Mutating a minibinder against a Pseudomonas SH3 domain

The target is a variant SH3 domain-containing protein from Pseudomonas, possibly just one domain of it.

Target sequence: MKYVVIKSHRSEYPQPICFAKGALLTVGQRFEGHDGWQDWYLCSCQAQTPGWVPAQIIEALGVGQGRAREPYNAHELDVDPGQLIETLRALNGWYWCRRLSNGELGWLPGEVLHLQG

Starting binder, a 65-residue helical design: GAAEDERFVRETIGLFPPPVQRLARRFADGGLSDAEMEERMRGMEEFLQRFVPAKARVLRREAAQ

The two are predicted to dock like this:
Amino acid sequence: MKYVVIKSHRSEYPQPICFAKGALLTVGQRFEGHDGWQDWYLCSCQAQTPGWVPAQIIEALGVGQGRAREPYNAHELDVDPGQLIETLRALNGWYWCRRLSNGELGWLPGEVLHLQG
Amino acid sequence: GAAEDERFVRETIGLFPPPVQRLARRFADGGLSDAEMEERMRGMEEFLQRFVPAKARVLRREAAQ
């Protein structure tokens, strides 16, 4: 699906966690928010800065341990209004996107995107 | 002040997942005063009550530059 950016967005996390399918994860704090937020877990993978991972990505292996069901990269795009975006996947109100101008991949929250007619 | 908000947000942002960051953005975009943000945050966990308004103030100041 093709979108135009209608609000700016800047990356929130300076060292986004990234791992391949099958990566072993230390699974830490669970976050439950209001409004039916999906579960997020603060995970560690190898020597990376811990990062929040959607529960859907994690296969539980026991207390505090998991395995990546699929590749995951927490990188977010920096965007400004008017930029053209192709969405590739949706998860928890975020979209994994490609910026059309340069091919860069990353997450954007759905509220910054407007579907092109 | 502004420097304190920025340092606090930078030092604590990793404690809060993406939904919390989106909430702070909504507060900033809505133009809420400090008092209005405090009212909206009443009943939430203390760290959320501190983080969300601080992040919203940071975002608002960045948009004004």

The target's site includes aromatic residues (Y13, F31, H34, W37, W40, W52, W94) and charged ones (K7, E12, E111). Every structure and outcome here is computed, and no binding has been measured. Each mutant is made from, and compared with, the incumbent, meaning the best design so far. Mutations always refer to the binder.

The first mutant carries L15R in helix 1 and L48F in helix 4, where the leucines graze the target's W52 and F31, respectively. Would this pair be predicted to mature affinity?

Result: No, it erodes predicted affinity. The model cannot place the mutant reliably. Charge or extra bulk may fit poorly beside these rings, though such light contacts explain little.

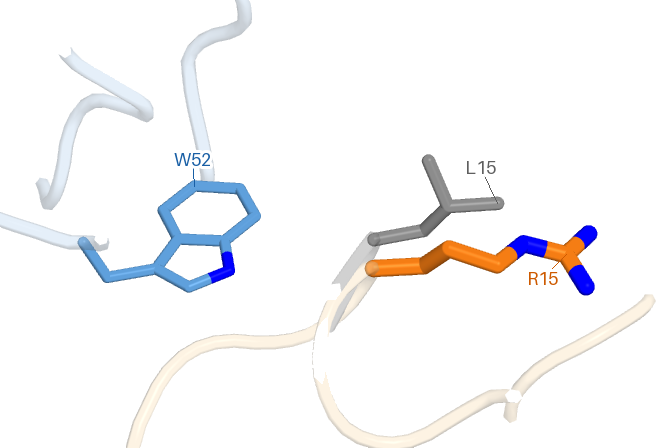
L15R is shown near the target's W52, with the old side chain gray, the new one orange and target residues blue. These views use one predicted model apiece and draw its polar contacts as dashes; the text counts only contacts that most of the models share.

In helix 2, P18 rests against the target's Y13, W40 and W94, and V20 against F31 and W37. Does P18R with V20I raise, lower or preserve predicted binding?

Result: It lowers it, and the binding geometry becomes uncertain. Proline's compact ring probably suits this aromatic cluster better than a long, charged arginine, although V20I may contribute.

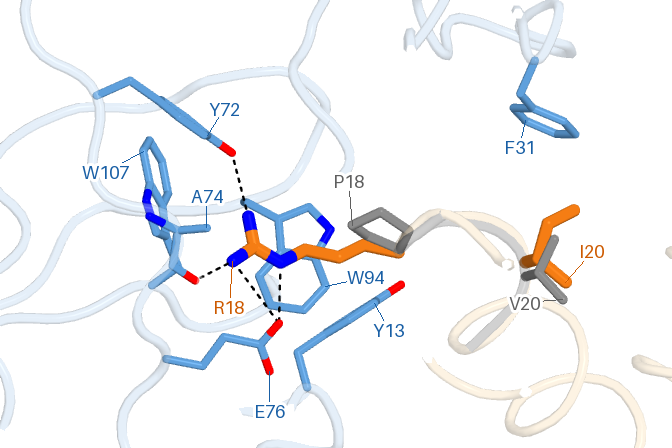
P18R and V20I are shown with target residues including Y13, F31 and W94.

The next mutant combines L15V, P17V and V20I. Loop residue P17 lies against the target's F31, W40 and W52, and its backbone hydrogen-bonds to Y13. Do these mutations do anything to modelled binding?

Result: Yes, they weaken it greatly, leaving no dependable pose. Valine is hydrophobic but lacks proline's backbone constraint, so the loop may lose its shape.

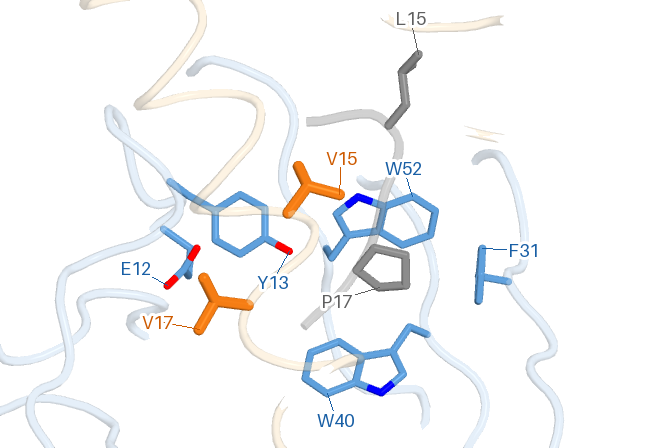
P17V and L15V are overlaid on the incumbent's pose by the target's Y13, F31, W40 and W52.

I13 in helix 1 touches the target's E12, with which K55 in helix 4 forms a salt bridge. Does the I13P, K55R mutant show enhanced predicted affinity?

Result: No, it is diminished, and the placement is unreliable. Arginine keeps the charge, so proline disturbing helix 1 is the likelier cause.

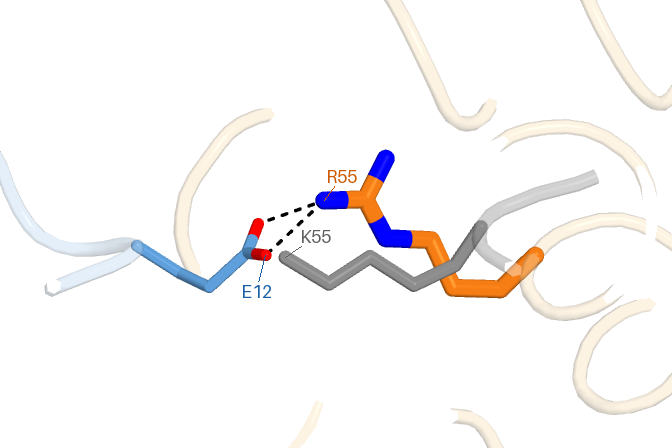
K55R is shown with the target's E12.

Now come I13K, G14H and M44W. I13 touches the target's E12, the G14 backbone hydrogen-bonds to W52, and loop residue M44 meets H34. Is any binding penalty predicted?

Result: None; the model gives a bonus, and this mutant becomes the incumbent. K13 adds a salt bridge to E12, H14 keeps the backbone bond, and W44 reaches the target's W37 as well as H34. Charge pairing and broader aromatic packing may both help, but their shares are unknown.

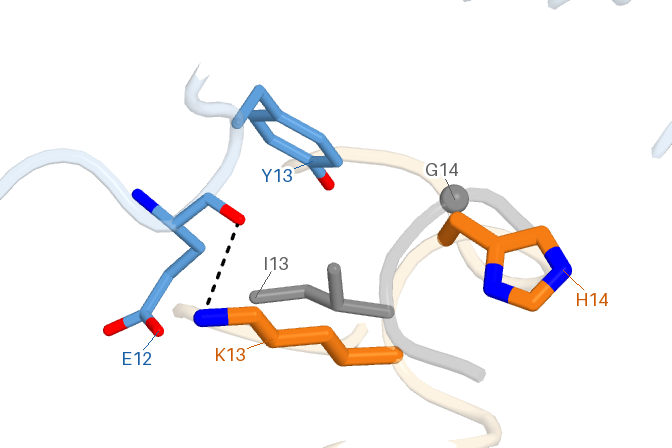
I13K and G14H are shown with the target's E12 and Y13.

P19 in helix 2 sits against the target's W37 and W40, while E38 in helix 3 has no lasting target contact. Would P19D with E38A count as affinity-maturing in the model?

Result: Yes, predicted affinity rises greatly, making this the incumbent. D19 keeps the packing and hydrogen-bonds to the target's W40 and W94, while the binder's F16 gains a backbone bond to W52 and P18 now touches that ring. Tryptophan's ring NH is a good donor for a carboxylate, so D19 plausibly drives the gain, though A38, still out of contact, comes with it.

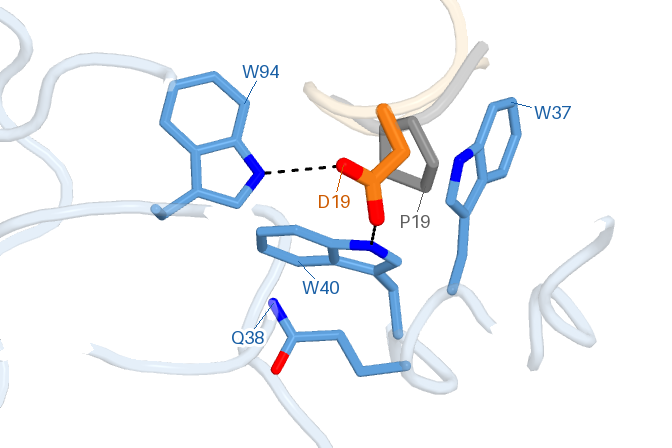
P19D is shown with the target's W37, Q38, W40 and W94.

K13 and K55 both pair with the target's E12, and L48 now leans on F31. Do K13N, L48I and K55L raise, lower or preserve predicted binding?

Result: They lower it sharply, with no trustworthy pose. Removing both positive partners of E12 is a plausible cause.

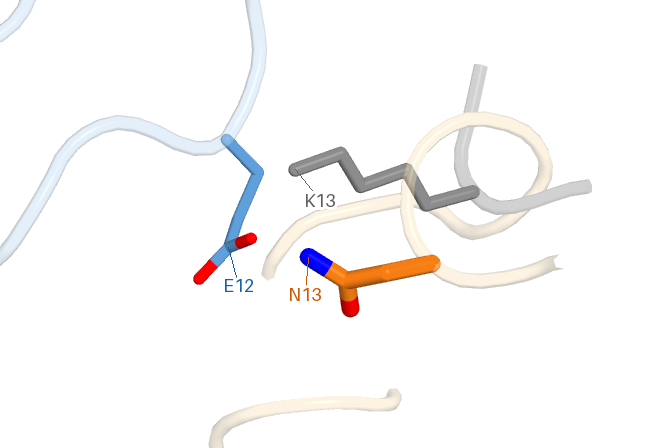
K13N is overlaid on the incumbent's pose by the target's E12.

Consider L15N, P17V and D19N. L15 skims the target's W52, P17 nestles among aromatic rings, and D19 bonds to W40 and W94. Does this set do anything to modelled binding?

Result: Yes, it weakens it greatly, and the pose is uncertain. Neutral asparagine may accept hydrogen bonds less well than aspartate, but P17V also appears in an earlier large loss.

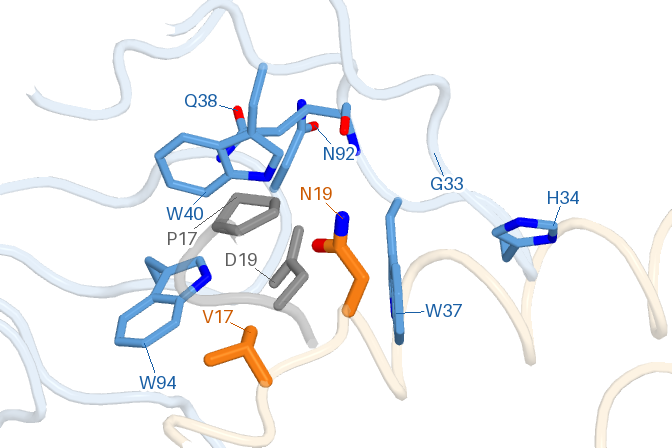
D19N and P17V are overlaid on the incumbent's pose by target residues including W37, W40 and W94.

In the incumbent's helix 2, R26 forms a salt bridge with the target's E111, and G30 makes no regular contact. Does the R26Y, G30A mutant show enhanced predicted affinity?

Result: No, it is much diminished, without a reliable placement. Tyrosine cannot supply the charge, and alanine might strain a backbone shape that needs glycine.

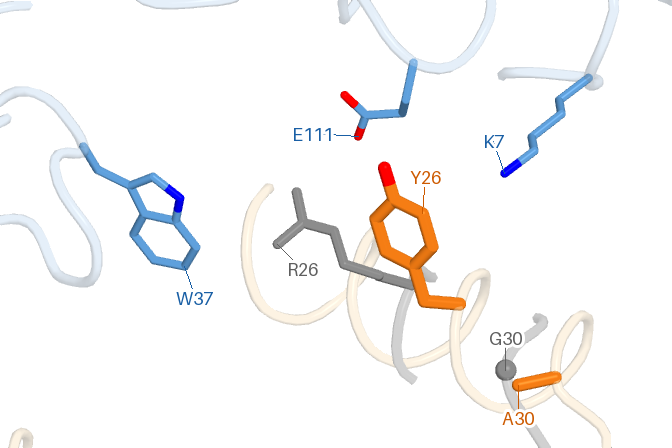
R26Y and G30A are overlaid on the incumbent's pose by the target's K7, W37 and E111.

Next are D19E, L23P and L48W. D19 bonds to the target's tryptophans, L23 in helix 2 touches W37, and L48 touches F31. Is any binding penalty expected?

Result: Yes, a large predicted penalty, with the pose in doubt. Glutamate may overreach, proline may break the helix, or tryptophan may crowd F31.

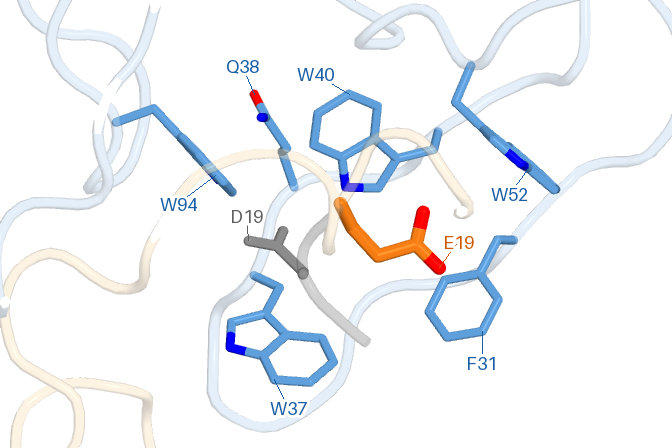
D19E is overlaid on the incumbent's pose by target residues including W37, W40 and W94.

Q21 in helix 2 lies against the target's E12 and Y13 and hydrogen-bonds to the latter, whereas R60 in helix 4 has no stable contact. Would Q21L with R60Q be predicted to mature affinity?

Result: No, it erodes predicted affinity. L21 keeps the packing but loses the hydrogen bond, which probably matters here. The binder's K13 also stops packing against E12, and new contacts from R22 to the target's G93 and E111 evidently do not compensate.

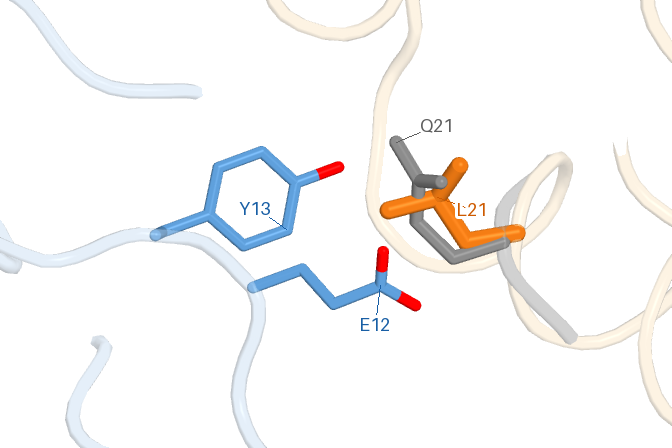
Q21L is shown with the target's E12 and Y13.

P18 sits among the target's Y13, W40, W52 and W94, while R22 in helix 2 touches W94 and P109 and pairs with E111. Does P18W with R22Y raise, lower or preserve predicted binding?

Result: It lowers it greatly, and no convincing pose emerges. Tryptophan may overfill proline's niche, and tyrosine cannot form the salt bridge.

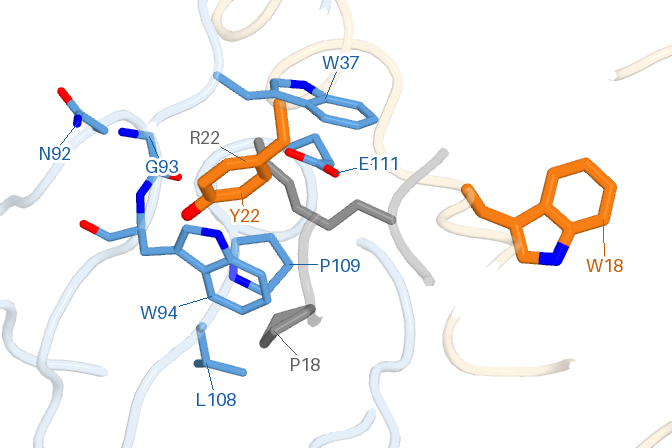
R22Y and P18W are overlaid on the incumbent's pose by target residues including W94, P109 and E111.

K13F, P17K and L23Y replace the residues meeting the target's E12, the F31/W40/W52 cluster and W37, respectively. Do they do anything to modelled binding?

Result: Yes, they weaken it greatly, leaving the placement unclear. Removing a charge beside E12 while putting one among aromatic rings probably mismatches both surfaces.

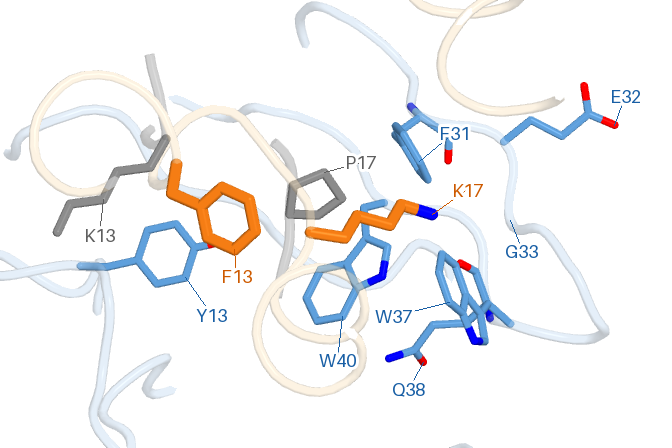
P17K and K13F are overlaid on the incumbent's pose by target residues including Y13, F31 and W40.

Neither A2 in helix 1 nor P53 in helix 4 keeps contact with the target. Does the A2P, P53R mutant show enhanced predicted affinity?

Result: Yes, it is enhanced, and this becomes the incumbent. Neither new residue holds a target contact. The binder's R22 gains packing against G93 and E111, but it does so in the Q21L mutant too, so the contacts do not explain the gain. An effect on the binder's own helices is possible.

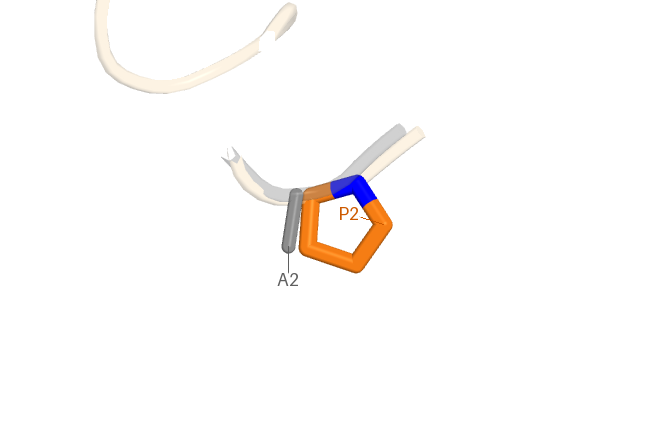
A2P is shown, with no target residue near enough to draw.

Take F16Y, V20I and L23I. The loop backbone at F16 bonds to the target's Y13 and W52, V20 touches F31, and L23 touches W37. Is any binding penalty predicted?

Result: Yes, the model shows a penalty. Both isoleucines keep their contacts, and Y16 reaches F31 but loses the bond to W52. The binder's D19 gains a bond to the target's Q38, and R22 gains contacts with W37 and N92, yet Q21 loses hold of Y13. The binder seems to shift, trading away more useful contacts.

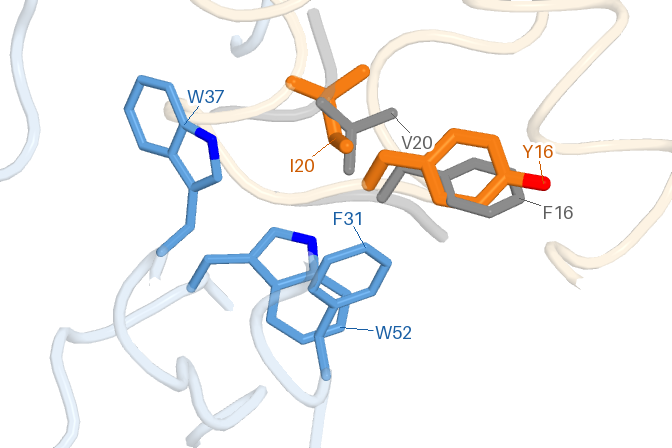
F16Y and V20I are shown with the target's F31, W37 and W52.

L15 brushes the target's W52, P17 sits in the aromatic cluster, and L48 meets F31. Would L15S, P17A and L48I together be predicted to mature affinity?

Result: No, they erode predicted affinity severely, and the pose is unresolved. Alanine probably supplies too little surface and rigidity at position 17, though both leucines change as well.

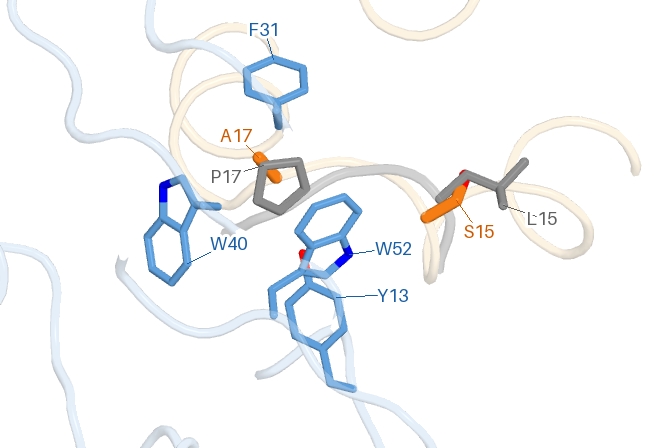
P17A and L15S are overlaid on the incumbent's pose by the target's Y13, F31, W40 and W52.

L15, F16 and P18 run alongside the target's W52, with F16 and P18 also engaging Y13. Do L15A, F16E and P18A raise, lower or preserve predicted binding?

Result: They lower it greatly, and the model finds no secure placement. Stripping hydrophobic surface from this stretch likely undermines both its shape and its packing.

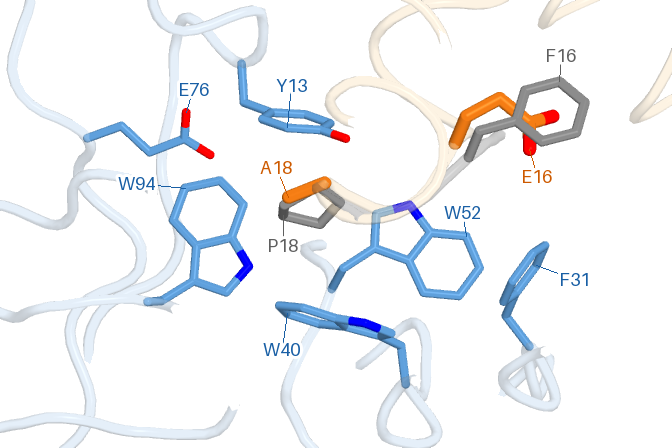
P18A and F16E are overlaid on the incumbent's pose by target residues including Y13, W40, W52 and W94.

The best design overall carries A2P, I13K, G14H, P19D, E38A, M44W and P53R. It is predicted to bind far better than the start, with a confidently modelled interface.

Final sequence: GPAEDERFVRETKHLFPPDVQRLARRFADGGLSDAEMAERMRGWEEFLQRFVRAKARVLRREAAQ

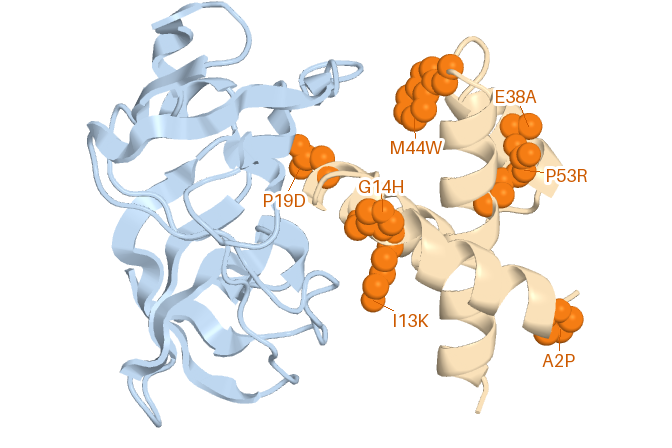
The final complex shows the target in pale blue, the binder in pale orange and the changed side chains as orange spheres.

The predictions favor a compact, rigid binder segment against this target's aromatic surface: prolines at 17 and 18, F16 offering its backbone to Y13 and W52, and aspartate at 19 accepting hydrogen bonds from W40 and W94. Around it, they favor glutamine at 21 for the target's Y13, and hydrophobic V20, L23, W44 and L48 against F31, W37 and H34. At the rim, they favor complementary charges: K13 and K55 for the target's E12, R22 and possibly R26 for E111, and D29 for K7.

They disfavor replacing either central proline or L15, removing those positive charges, and putting proline at 13 or 23. Since every mutant changes several residues at once, each single-position preference remains an inference.